A tryptophan on a helix, in the company of two tyrosines, a phenylalanine and a second tryptophan, marked the site studied on a reverse transcriptase from Bacilli. The binder was a helical minibinder of 72 residues.

Target sequence, possibly a single domain of the enzyme: MNGNFEEIVKKINQITTGWINYYGISRMKKFIIETQKWLNHRLRQLIWKRWKKPKTKYKMLRKYGVNHDDAMKLANSRKGYWRLSRSEILQRAITKEKLTKWRLKDISLLYEQRYLKG

Starting binder sequence: NKDEKAYLKAMNEFIKLSREFASKQKDKKIKHKILLGNLSVQVNAAIEPSAKTRYKIFQKGLKDVRAEIAAQ

This is the structural model for those sequences.
């Protein structure tokens, strides 16, 4: 990912770290898990938007292992990006493992380190 | 510059107000909803390259929180 994306991820990590440290959310593991899911989807949307054109979207989906039919359907869709099919395909293309490789801090781990392990 | 100063002021006001509002809630579901809003507004702004856009995001966040406070 380019340098601008790295700066955005750095800002997000500062925000999530401060958020976890400020609020002692000791009994709400479920809330934290759902918050992490929301964050992952928001980043997938950011990445999707940064590809801009259908041609680029198709190319990147194919690079990340999405088959031809799904990549063509999704890249040329004018429907909103929150639709179930789009979310599922993007989740398979931009996995949790890729987000971690791109240095996104895991909110669940920050929560465990701060509040469950002491 | 003016846009950066306006964005930072709105950001600080939003973070402070939403934190205060969340801290006063006894119902945990309401508290968590406010805490999620606190996080999501900040993340949505951090993604945007324009200080003008970030300012608008925080101003909307402020209006929403103020409306919820007034409704109580």

All structures and binding effects described here came from computational prediction, and none was measured. Each mutant was built on the best design so far, called the working design, and compared with it. Every mutation was in the binder.

L39Q replaced a leucine on the binder's second helix that rested against target W19. Relative to the starting design, the predicted interaction was far weaker. The mutant could not be placed reliably on the target, so its contacts were unknown. Glutamine is close to leucine in size, but its polar amide was probably a poor partner for the tryptophan ring. The leucine was kept.

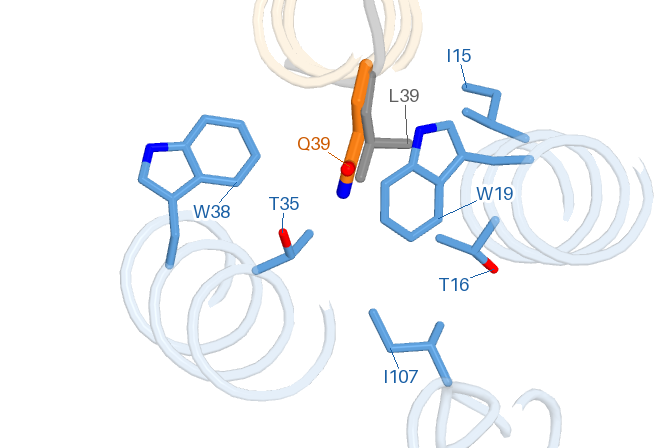
Binder mutation L39Q near target W19, T35 and W38, with the old side chain in gray, the new one in orange and target residues in blue. Here and below, any dashes link polar atoms that lie close in one sampled model; the text counts only contacts that most of the models share.

L39R exchanged the same leucine, the neighbor of target W19, for a long, positively charged side chain. Binding was expected to fall sharply. The arginine lay against target W19 and F31 and formed a hydrogen bond to target T35. Elsewhere, binder L35 lost its backbone hydrogen bond to target W19, binder V43 traded target I12 for W19, and binder A46 left target K11. The likely cost of burying a charge among aromatic rings, together with these disturbances, appeared to outweigh the added contacts.

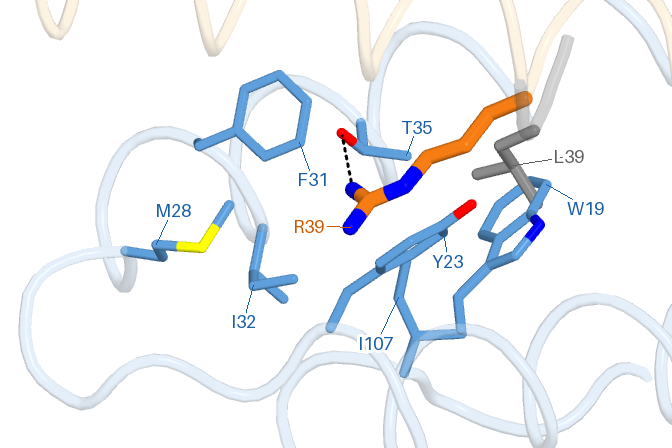
Binder mutation L39R with target W19, F31 and T35.

L35A shortened a second-helix leucine that touched target W19, Y23 and F31 and made a backbone hydrogen bond to W19. In the model this was a gain for binding, and the mutant became the working design. Alanine preserved the hydrogen bond and still reached the same rings. Binder R19 acquired a backbone hydrogen bond to target Y22, while binder V43 lost touch with target I12. The leucine may have been too bulky for this space, with a methyl group letting the helix settle more comfortably.

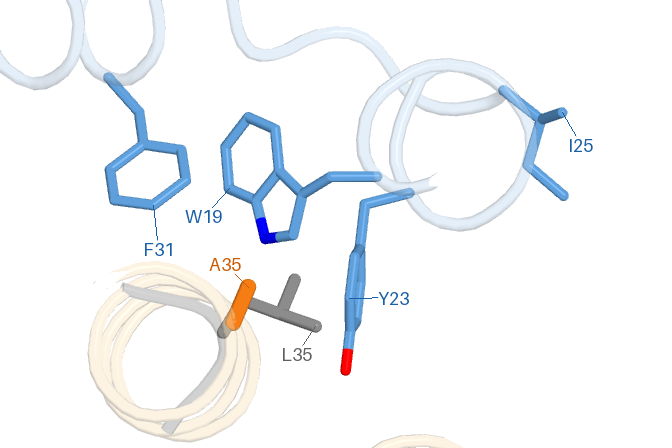
Binder mutation L35A among target W19, Y23, I25 and F31.

L36F, made on the L35A background, put an aromatic ring in place of a leucine that leaned on target F31. After the change, the binder was predicted to hold the target about as tightly as before. The phenylalanine met both F31 and W38 of the target, but binder A46 no longer contacted target K11. Gain and loss may have cancelled, or the extra contact may have been worth little. The mutation was not carried forward.

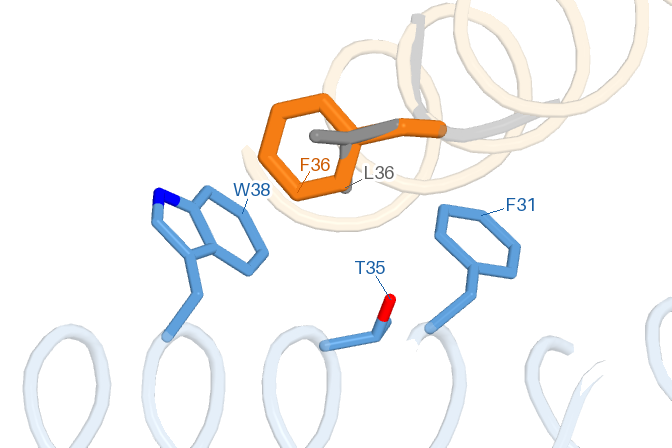
Binder mutation L36F beside target F31, T35 and W38.

H32Q altered a histidine early in the second helix, which touched target F31 in the working design. The calculation flagged it as probably neutral for affinity. Glutamine made the same contact, suggesting that a polar side chain of similar size could stand in for the imidazole ring. The histidine stayed.

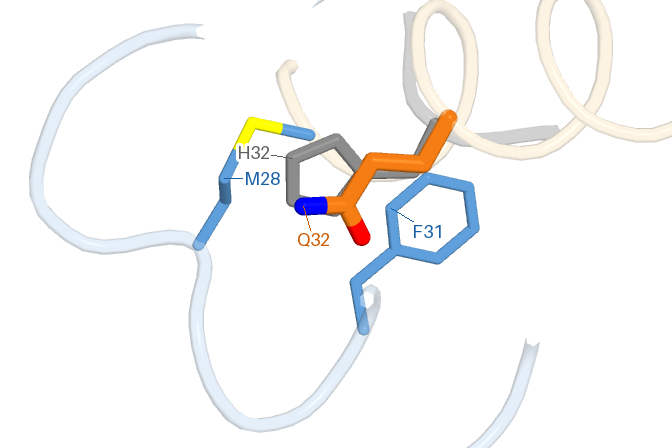
Binder mutation H32Q with target M28 and F31.

I47R introduced a charge at the far end of the second helix, where isoleucine contacted target I8 and L46. On this prediction, the mutation weakened binding. Arginine still reached L46, but it lost I8 and lay close to target R42. Repulsion between the positive charges and the reduced hydrophobic contact were plausible causes, and a new contact between binder L36 and target W38 evidently did not compensate.

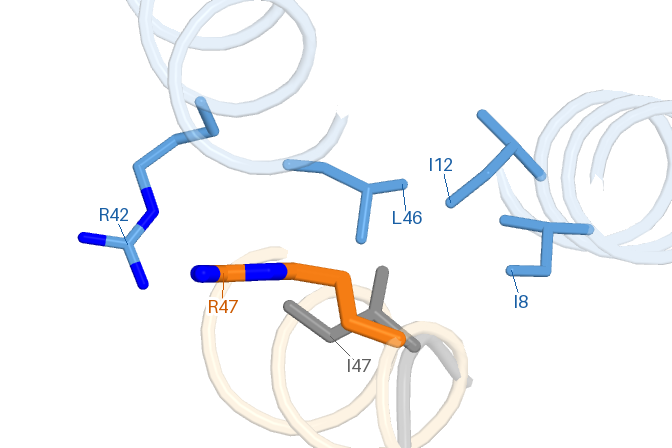
Binder mutation I47R near target I8, R42 and L46.

H32F replaced the histidine beside target F31 with a larger, nonpolar ring. Compared with the working design, the modelled interaction was weaker. The phenylalanine touched target M28 as well as F31, so the contacts did not explain the decline. Since glutamine had been tolerated, the position may have preferred a polar or somewhat smaller side chain.

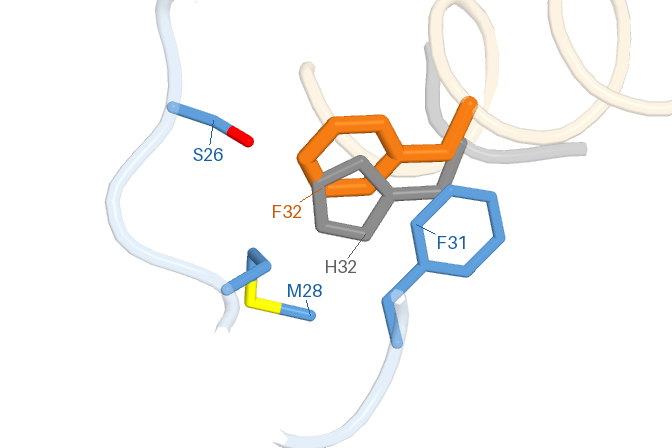
Binder mutation H32F near target S26, M28 and F31.

L36H placed a polar ring where leucine lay against target F31. Binding was expected to stay level, and the working design was unchanged. Like phenylalanine at this position, histidine contacted target F31 and W38. The similar results for three chemically different residues suggested a tolerant position, where reaching W38 brought little net benefit.

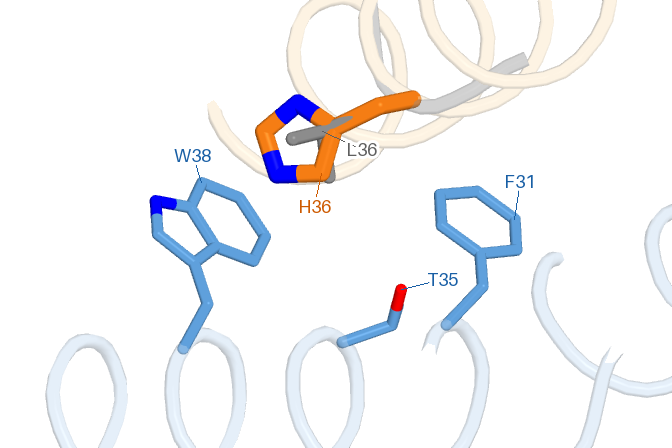
Binder mutation L36H with target F31, T35 and W38.

N38F changed an asparagine in the middle of the second helix that sat against target Y23. The prediction counted it as a loss for binding. The new ring touched target W19 in addition to Y23, and no lost contact accounted for the result. One possibility was that it crowded the same aromatic cluster beside which a smaller residue had helped at binder position 35.

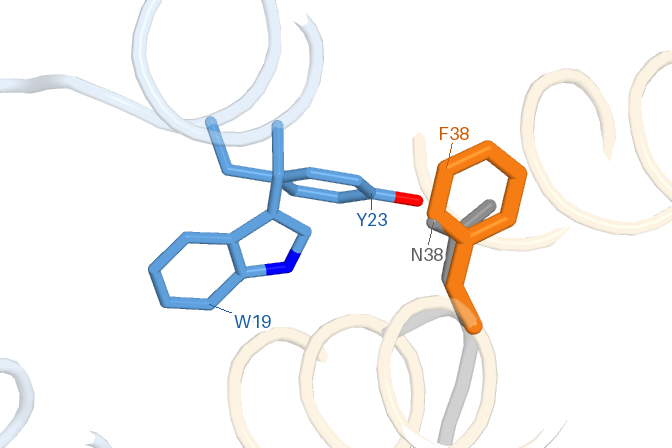
Binder mutation N38F beside target W19 and Y23.

L39K substituted lysine for the leucine that, in the working design, touched both W19 and W38 of the target. The mutant was predicted to hold the target far more loosely. No dependable arrangement of the complex emerged. As with glutamine and arginine, a polar end group seemed unsuited to the space by the tryptophans, even when carried on a long hydrocarbon stem.

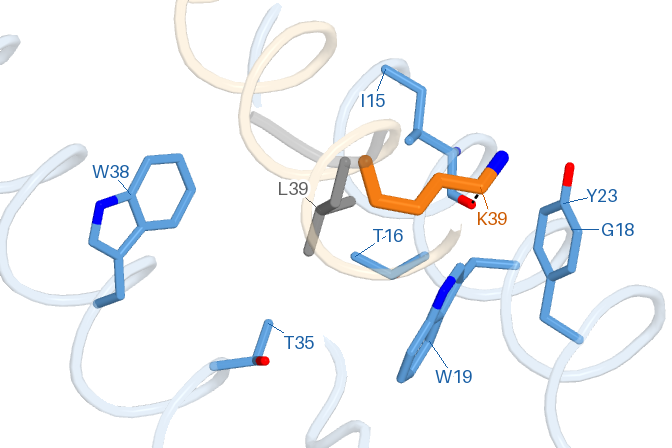
Binder mutation L39K near target W19, T35 and W38.

S23E lengthened a serine on the binder's first helix that only grazed target Y22. It was flagged in the model as a likely loss of affinity. The glutamate lay against Y22 and formed a hydrogen bond with it, so the contacts alone gave no reason for the drop. Partly stripping water from a carboxylate may have cost more than the bond returned. Serine was retained.

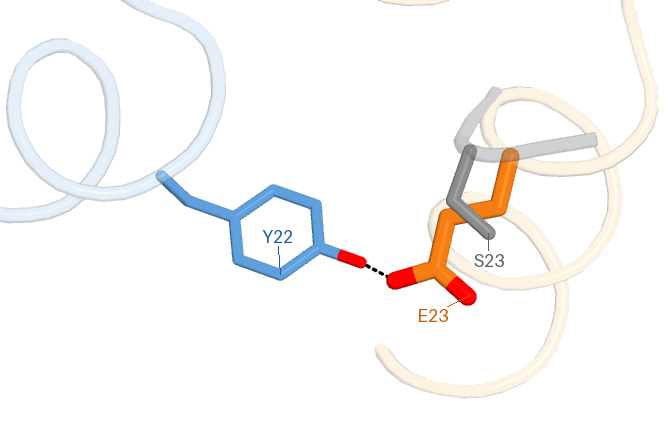
Binder mutation S23E next to target Y22.

L39G removed the side chain that contacted target W19 and W38 altogether. By this calculation, binding became much weaker, and the binder's position on the target was left uncertain. Glycine introduced no charge or polar side chain, which suggested that the leucine's hydrophobic bulk mattered in itself. The flexibility of glycine could also have destabilized the helix.

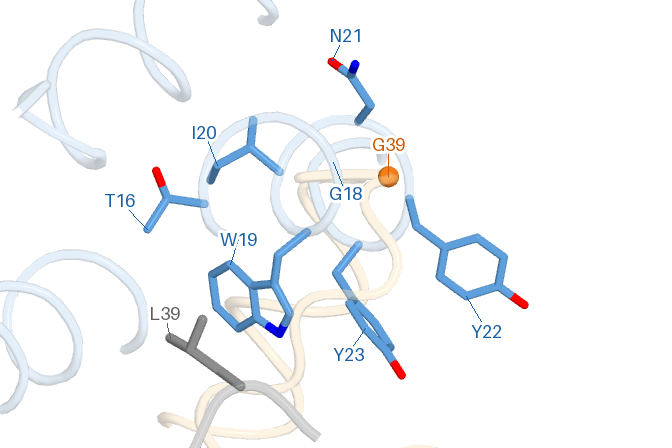
Binder mutation L39G, overlaid on the pose of the earlier design, near target W19, Y22 and Y23.

R19E reversed the charge of a first-helix arginine that lay along target Y22 and Y23 and made a backbone hydrogen bond to Y22. Against the working design, the computed interaction was weaker. Glutamate still touched Y22, but both the hydrogen bond and the Y23 contact were gone. Arginine's reach and flat, cationic tip probably suited the tyrosine rings better than a shorter, acidic side chain did.

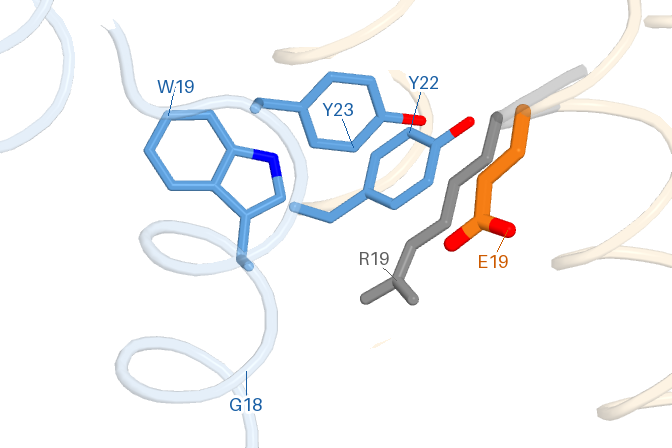
Binder mutation R19E with target W19, Y22 and Y23.

A35P replaced the alanine that nestled among target W19, Y23 and F31 and made the backbone hydrogen bond to W19. With proline there, binding was expected to decrease steeply. The model offered no trustworthy placement of the mutant. Proline lacks the amide hydrogen needed within a helix, so it probably distorted the backbone just where it approached the target. Alanine remained in the working design.

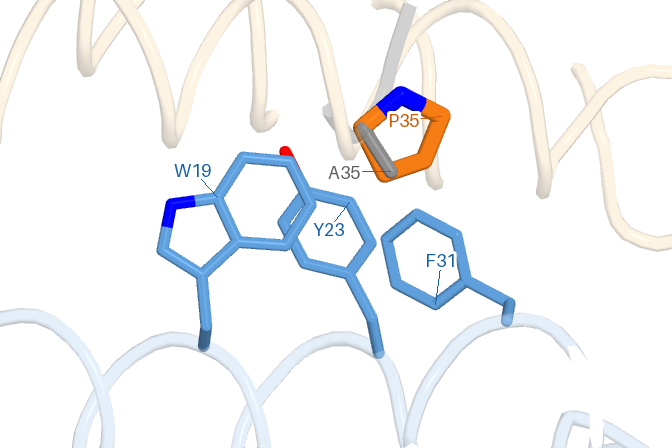
Binder mutation A35P among target W19, Y23 and F31.

K31Y changed a lysine near the start of the second helix that had no consistent contact with the target. The prediction amounted to a gain for binding, and L35A/K31Y became the working design. The tyrosine rested on target Y23 and I25 and formed a hydrogen bond to the backbone of Y23. Binder N38 also gained a hydrogen bond to target Y23. The ring and hydroxyl apparently suited a patch offering both nonpolar surface and an accessible backbone, extending the interface from a position that had contributed little.

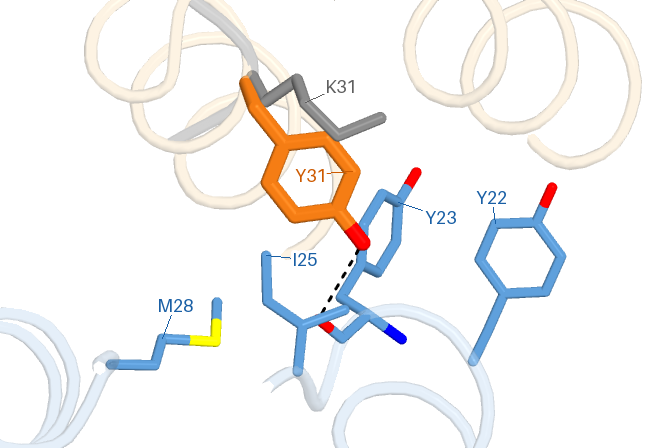
Binder mutation K31Y near target Y22, Y23, I25 and M28.

H32Q was then made on the L35A/K31Y background, where the histidine still touched target F31. The mutant's predicted hold on the target was about as tight as that of the working design. Glutamine again preserved the F31 contact, so the neighboring tyrosine did not appear to alter what this position accepted. The mutation was not adopted.

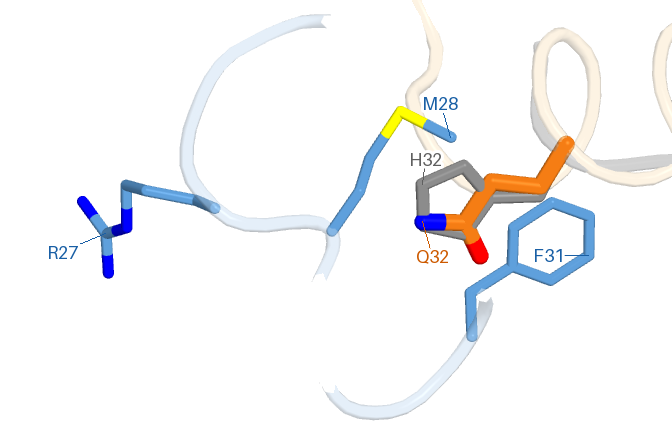
Binder mutation H32Q with target R27, M28 and F31.

The best design of the series was L35A/K31Y. Its predicted binding was far better than that of the starting design, and its interface was modelled with confidence.

Final binder sequence: NKDEKAYLKAMNEFIKLSREFASKQKDKKIYHKIALGNLSVQVNAAIEPSAKTRYKIFQKGLKDVRAEIAAQ

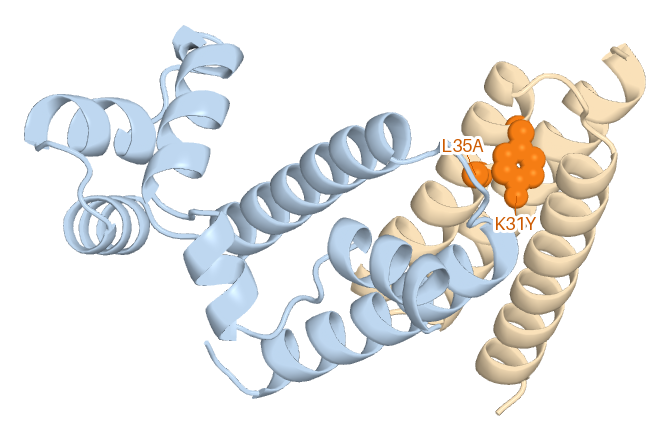
The whole final complex, with the target in pale blue, the binder in pale orange and the side chains changed by L35A/K31Y as orange spheres.

Taken together, the predictions favored a binder helix fitted closely to the aromatic surface around target W19. Binder position 39 called for hydrophobic bulk against target W19 and W38, and leucine far outperformed glutamine, arginine, lysine and glycine. Position 35 did best with a small, helix-compatible alanine that preserved the backbone hydrogen bond to target W19. Around target Y22, Y23 and I25, the preferred binder residues were tyrosine at 31, asparagine at 38 and arginine at 19. At the other end of the site, isoleucine was favored over arginine at binder position 47, beside target L46.

Binder position 36 accepted leucine, phenylalanine or histidine, and position 32 accepted histidine or glutamine. Binder S40, Q42, V43 and A46 also lined the modelled interface, and binder N44 formed a hydrogen bond to target R42, but these positions were not varied. The predictions argued against proline at binder position 35, phenylalanine at 32 or 38, glutamate at 19 or 23, and a positive charge at 47 near target R42. Added contacts often failed to improve predicted binding, and the favored side chains appeared to be those whose size and polarity matched their part of the target.